Q: What chemical problem does this site on MraZ, a transcriptional regulator from Eubacteriales, pose for a binder?

A: It mixes hydrophobic side chains with charged ones across strands, loops and helices, so a binder must cover greasy surface while accommodating the charges beside it. All structures and binding changes here come from computer prediction, not laboratory measurement.

Q: The target sequence is: MFMGLFKHSIDSNGRVIIPSKMRDELGKDFIITRGYDRCIYVYNRETYEKKLEQFDDLPDTVLENRKFEREMFLYMNEANMDKNGRVMLPEMLRDMMDIKGDVYIIGVRKRIEIWDTEVYKNYKATVAPLEELANNIKRA

The starting 71-residue minibinder is: NDDEEEYVSLEDKMYILFQLILEAKQEYGINSPRFEKFVDKVVDAYKNGELDQEKLKEFFAEFEEILKEHQ

Co-folded model of the target and the binder:
Amino acid sequence: MFMGLFKHSIDSNGRVIIPSKMRDELGKDFIITRGYDRCIYVYNRETYEKKLEQFDDLPDTVLENRKFEREMFLYMNEANMDKNGRVMLPEMLRDMMDIKGDVYIIGVRKRIEIWDTEVYKNYKATVAPLEELANNIKRA
Amino acid sequence: NDDEEEYVSLEDKMYILFQLILEAKQEYGINSPRFEKFVDKVVDAYKNGELDQEKLKEFFAEFEEILKEHQ
Repeated sequence: MFMGLFKHSIDSNGRVIIPSKMRDELGKDFIITRGYDRCIYVYNRETYEKKLEQFDDLPDTVLENRKFEREMFLYMNEANMDKNGRVMLPEMLRDMMDIKGDVYIIGVRKRIEIWDTEVYKNYKATVAPLEELANNIKRA
Repeated sequence: NDDEEEYVSLEDKMYILFQLILEAKQEYGINSPRFEKFVDKVVDAYKNGELDQEKLKEFFAEFEEILKEHQ
């Protein structure tokens, strides 16, 4: 399980440190891919392989399934931490997600999410004000 | 602590916590009495202006414990 909220900078080579709390669960060998929002998703290999199994039963004769599966794999990257606990964020993903400087690294139970901090601030402005969100979590 | 800065603004921490709570309810179906009581505490603290960095740290820790119970 991944949990926590961290802020780090991306370096000039496109690397970011993985918080030490997350390294054992993530393993040395893991998956970086696009998120459904404007962020990067990071999975340990076991969790990603289970996620792939959900697609094994989808009929590939259905166009929507083929399009979705293609999008999932086009942006999949196998990744490793270096000896200092850093990982390269692929340039294509950084460009797509507007990752330019500081990032939030958020443990979301089964995955890590990596957001540019300014992108995240803009994202929260489009979803709901804090007061409305507080009411929503109570009613849901 | 290390050479790494972990500072996140109070507003961003609140927003992230509230989104994670919503995801736990809607995507994972978490609804235990402990979780509902926890949500009430978080919302009450927010509305009373009682959320600070230390309180949010405590709430994040309690939320992690609740999620482990549903594993």

What does Y15→F do? In the binder's first helix, Y15 packs against target Y120, K124, L130 and L133.

A: Predicted affinity increases. F15 keeps those contacts and adds target Y123 and V127, probably because a ring without a hydroxyl settles better into this largely nonpolar patch. The variant becomes the parent sequence, on which further substitutions are made.

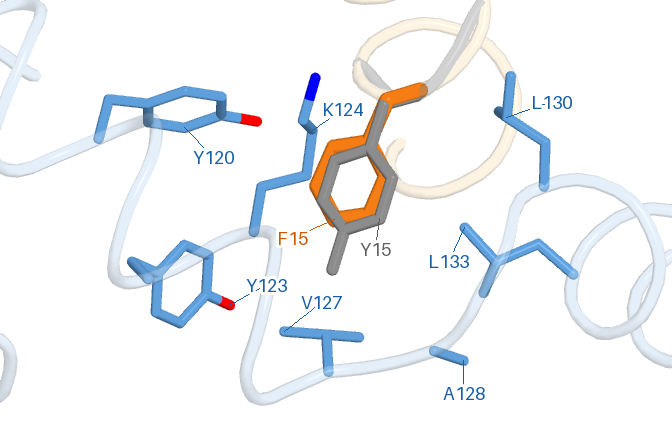
Y15→F, with the old side chain gray, the new one orange, and target residues including Y120, Y123, V127 and L133 blue. In every panel, a dashed line is a polar contact in that particular model; some don't hold up in repeat predictions, and the text doesn't count them.

Q: And E5→F? E5, in the binder's opening loop, rests on target F6.

A: The substitution is computed to be favorable and is kept. F5 lies against target L5, while binder Y7 and F60 gain contacts with target K7 and L5, respectively. A ring plausibly suits this hydrophobic strand surface better than a carboxylate.

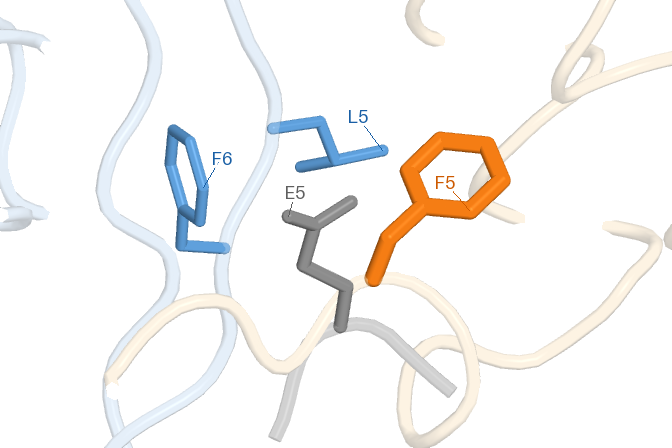
E5→F beside target L5 and F6.

Q: What about D2→E + L20→V + Y28→V? Loop residue D2 touches target I17, hydrogen-bonds to H8 through backbone and forms a salt bridge with R23. In the first helix, L20 meets target I106 and V108, and Y28 meets R109 and K110.

A: Computed binding goes down sharply, so the parent sequence stays. E2 has no stable partner, V20 retains only target V108, and V28 only R109. Any of these losses could be responsible.

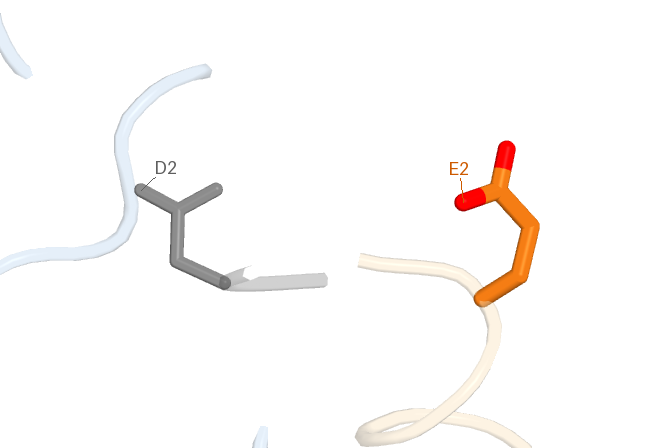
D2→E, with the old binder overlaid on the new pose and no target residue near enough to draw.

Q: How does S9→E + K13→Q fare? Loop residue S9 grazes target Y104, and K13, in the first helix, lies on target L5.

A: The pair is predicted to be helpful and is carried forward. E9 forms a salt bridge with target K121, Q13 still touches L5, and binder F5 shifts onto target F6 and H8. The new charge pairing may explain the gain, though neither substitution is seen alone.

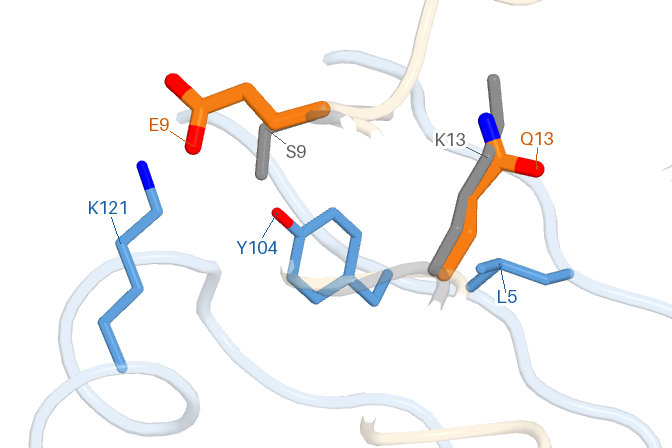
S9→E + K13→Q with target L5, Y104 and K121.

Q: And L20→N + I21→M? Binder L20 now sits against target M3 and V108, and I21 against target I137.

A: Predicted affinity decreases greatly, and the variant is dropped. M21 still reaches target I137, but N20 only brushes I106, G107 and V108. A polar amide probably replaces leucine poorly here, though this pair cannot separate the effects.

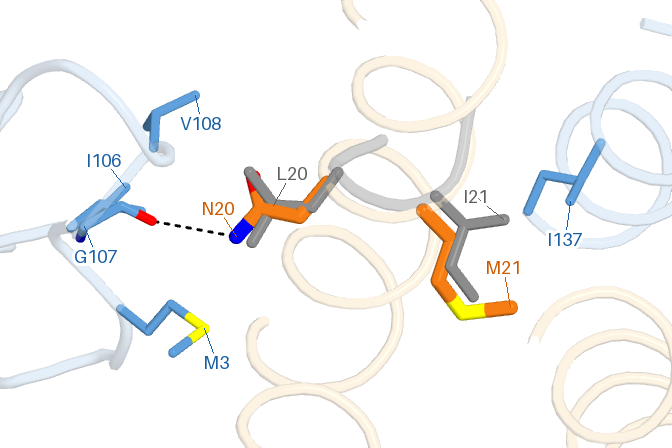
L20→N + I21→M near target M3, I106, V108 and I137.

Q: What does K47→R do? K47, in the binder's second helix, hydrogen-bonds to target N135.

A: Computed binding is essentially unchanged, so lysine stays. R47 keeps that bond and adds a salt bridge to target E131, which may be worth little if water competes for both charges.

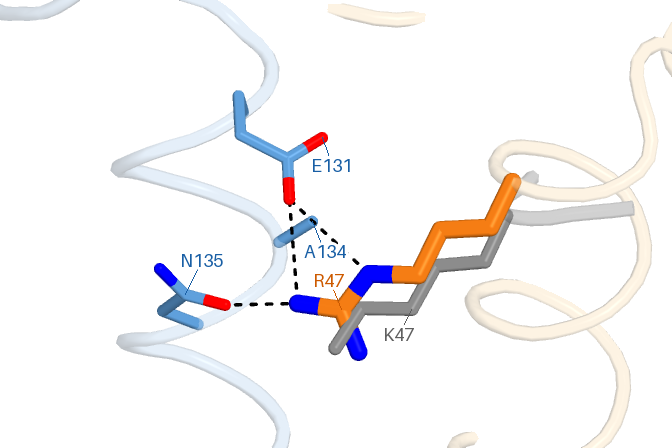
K47→R with target E131, A134 and N135.

Q: What of F15→I + L22→M + E64→G? Binder F15 lies among target Y120, K124, V127, L130 and L133, while L22 skims N136, I137 and A140. Third-helix E64 touches target M1 and M3 and pairs with K21.

A: This is computed to be strongly unfavorable and is discarded. M22 packs on target N136 and I137, but I15 keeps only L130 and L133, and G64 loses the salt bridge and most of its packing. Losing the ring could hurt, as could putting flexible glycine in a helix.

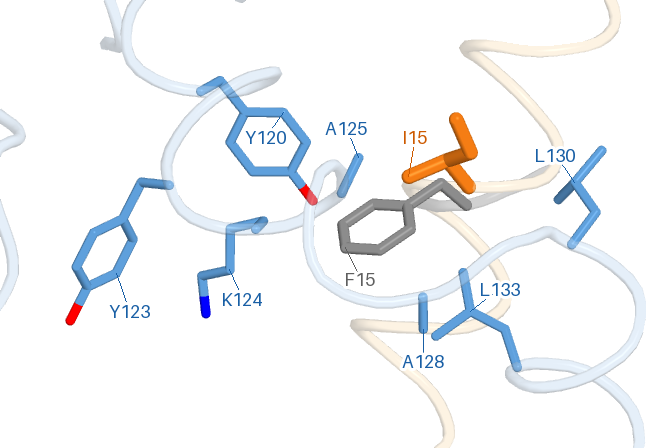
F15→I amid target Y120, Y123, K124, L130 and L133.

Q: And E4→D? Binder loop residue E4 makes a backbone hydrogen bond with target H8.

A: It is predicted to be harmless, without enough benefit to be kept. D4 only grazes target H8, while binder V8 picks up target K7, possibly offsetting the loss.

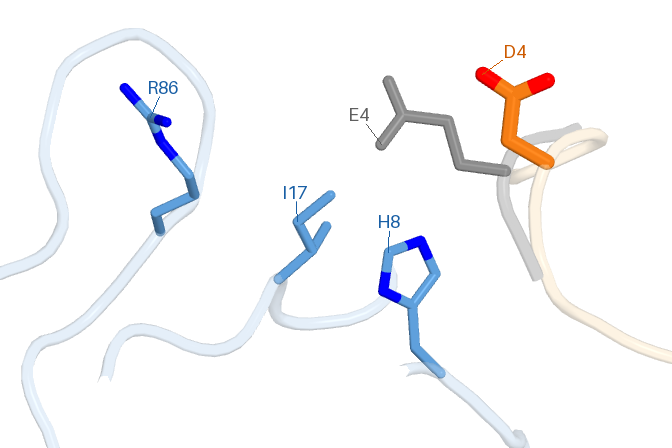
E4→D near target H8, I17 and R86.

Q: What happens with V43→I? V43, in the binder's second helix, contacts target I137 and K138.

A: Predicted affinity holds about level, and the parent sequence stands. I43 also reaches target A134, but binder F18 loses A134, and V39 and K47 lose their hold on target I137 and N135. The extra bulk seems to redistribute contacts.

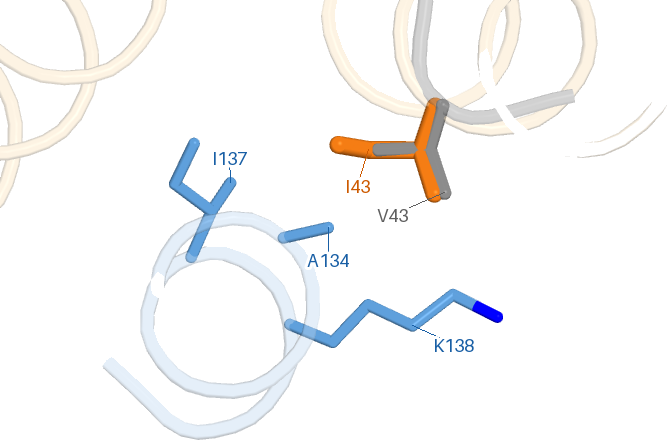
V43→I against target A134, I137 and K138.

Q: And M14→Y + V43→E? First-helix M14 touches target L130, and V43 still lies on target I137 and K138.

A: The variant is predicted to be very harmful and is set aside. Y14 keeps target L130, while E43 pairs with K138 but loses I137. Binder Y46 also loses its hydrogen bond to target E131. A charge may fit poorly beside I137, although the tyrosine could contribute too.

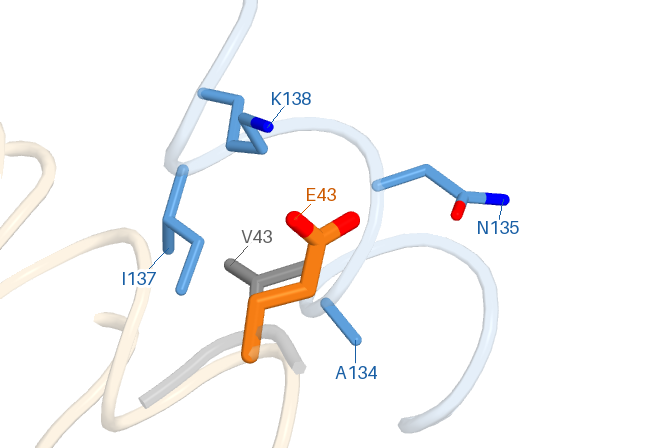
V43→E with target A134, N135, I137 and K138.

Q: What about E4→D + I16→V + V43→I? Binder E4 bonds to target H8, first-helix I16 sits among target L5, I106 and Y120, and V43 meets I137 and K138.

A: Computed binding goes up, making this the parent sequence. D4 and V16 keep their predecessors' partners, and I43 adds target A134. Binder D12 gains a salt bridge to target K121, and K25 a hydrogen bond to the A140 backbone. Since D4 and I43 were each neutral alone, either V16 or the combination matters, perhaps by letting the helix seat differently.

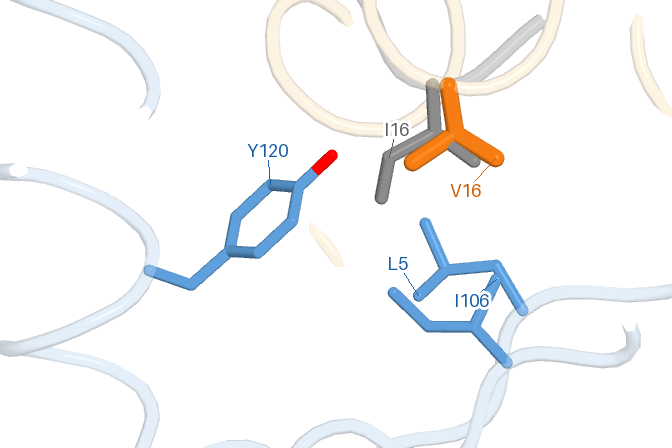
I16→V among target L5, I106 and Y120.

Q: What does I21→M do alone? Binder I21 packs against target I137.

A: Predicted affinity scarcely moves, so isoleucine remains. M21 covers the same residue, apparently an adequate hydrophobic substitute. That points to L20→N as the likelier cause of the earlier pair's drop, although the parent sequence has since changed.

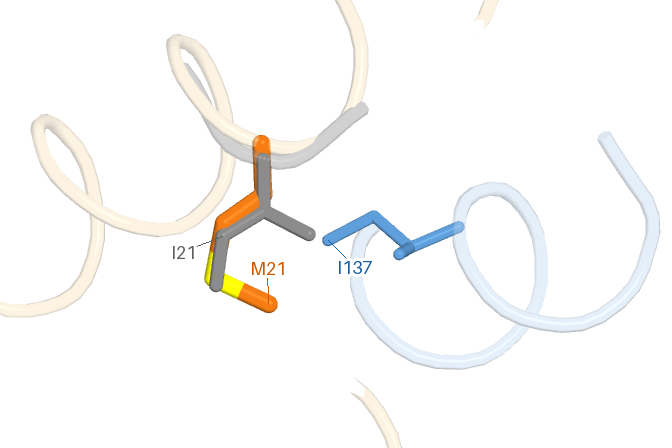
I21→M beside target I137.

Q: And L20→A + K25→R + F63→R? Binder L20 contacts target M3 and V108, K25 hydrogen-bonds to the backbone of target I137 and A140, and third-helix F63 rests on target M3.

A: Computed binding goes down steeply, and the variant is dropped. The model cannot place this binder reliably, so its contacts cannot be read. Stripping hydrophobic cover from target M3 is one possible cause.

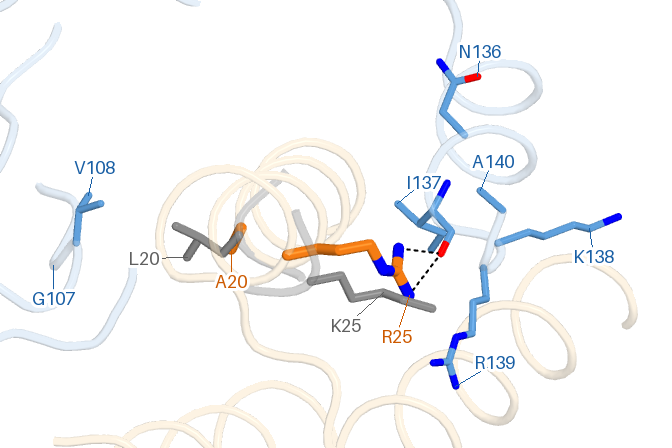
L20→A + K25→R with target residues including V108, I137 and A140.

Q: How about E11→A + F18→L + D40→K? In the binder's first helix, E11 pairs with target K124 and touches L130, while F18 spans L130, L133 and I137. Second-helix D40 pairs with target K138.

A: The set is computed to be highly unfavorable and is not adopted. Both salt bridges vanish, and L18 trades target L130 for A134. K40, with no settled contact, may be repelled by target K138, but the causes cannot be separated.

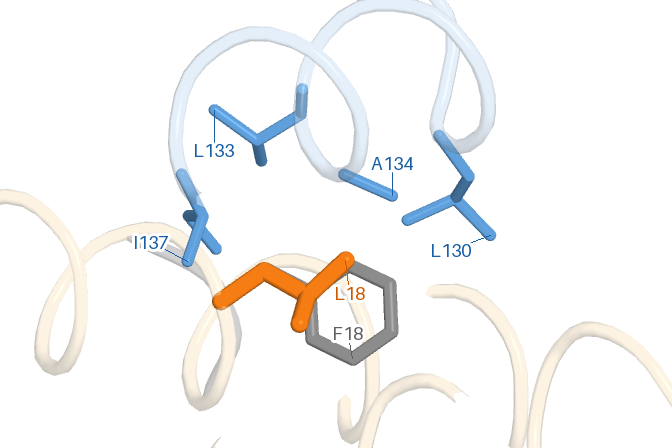
F18→L with target L130, L133, A134 and I137.

Q: And D12→E + Q26→E + E64→I? Binder D12 hydrogen-bonds to target Y104 and bridges K121 and K124. First-helix Q26 touches target A140, and E64 lies on target M1 and M3 while pairing with K21.

A: Predicted affinity decreases markedly, leaving the parent sequence in place. E12 keeps only target K124, E26 still touches A140, and I64 retains its packing without the salt bridge. Binder E9 also loses target K121. Glutamate may be too long for aspartate's network, though the other substitutions could share the blame.

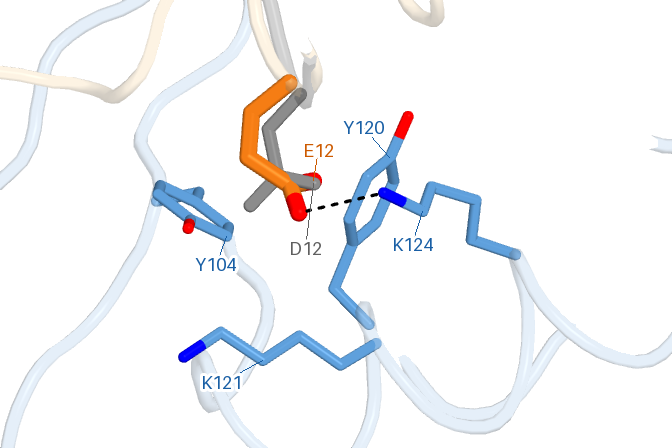
D12→E near target Y104, K121 and K124.

Q: What does F5→V + Y46→V do? Binder F5 now covers target F6, H8, I17 and P19. Second-helix Y46 lies along target L130, E131 and A134, hydrogen-bonding to the E131 backbone.

A: It is predicted to be severely harmful and is not kept. V5 reaches only target F6, and V46 has no lasting contact. Valine is probably too small to replace one or both rings.

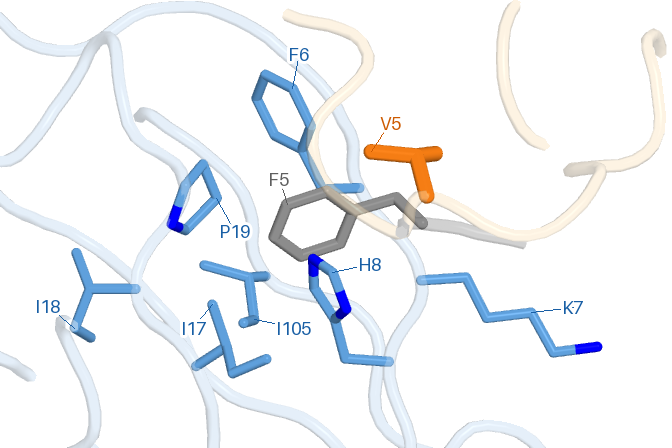
F5→V near target F6, H8, I17 and P19.

Q: Which design comes out best?

A: The one carrying E4→D + E5→F + S9→E + K13→Q + Y15→F + I16→V + V43→I, whose predicted binding is far better than the start's, with a confidently modelled interface.

Its sequence is: NDDDFEYVELEDQMFVLFQLILEAKQEYGINSPRFEKFVDKVIDAYKNGELDQEKLKEFFAEFEEILKEHQ

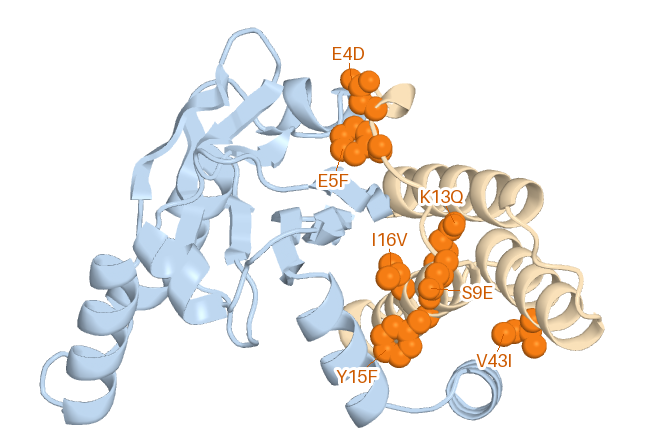
The final complex, with the target pale blue, the binder pale orange and the substituted side chains as orange spheres.

Q: So what does this target want from a binder?

A: The predictions favor broad hydrophobic coverage bordered by acids. The clearest evidence is for phenylalanine at binder position 15, against the target's Y120 to L133 stretch, and at 5, on the strand around target F6. Binder F18 and Y46 cover the target helix around L130, while L20 and F63 cover M3, though their importance is inferred from combined substitutions. Small aliphatic V16 fits beside target I106. Near target I137, position 21 accepts isoleucine or methionine, and 43 valine or isoleucine.

The favored design places binder E9, E11 and D12 by target K121 and K124, D40 by K138, and E64 by K21. The predictions argue against shrinking the rings or L20, putting polar groups on hydrophobic patches, and disturbing those charge pairs. An added salt bridge, as with binder R47, need not raise computed affinity.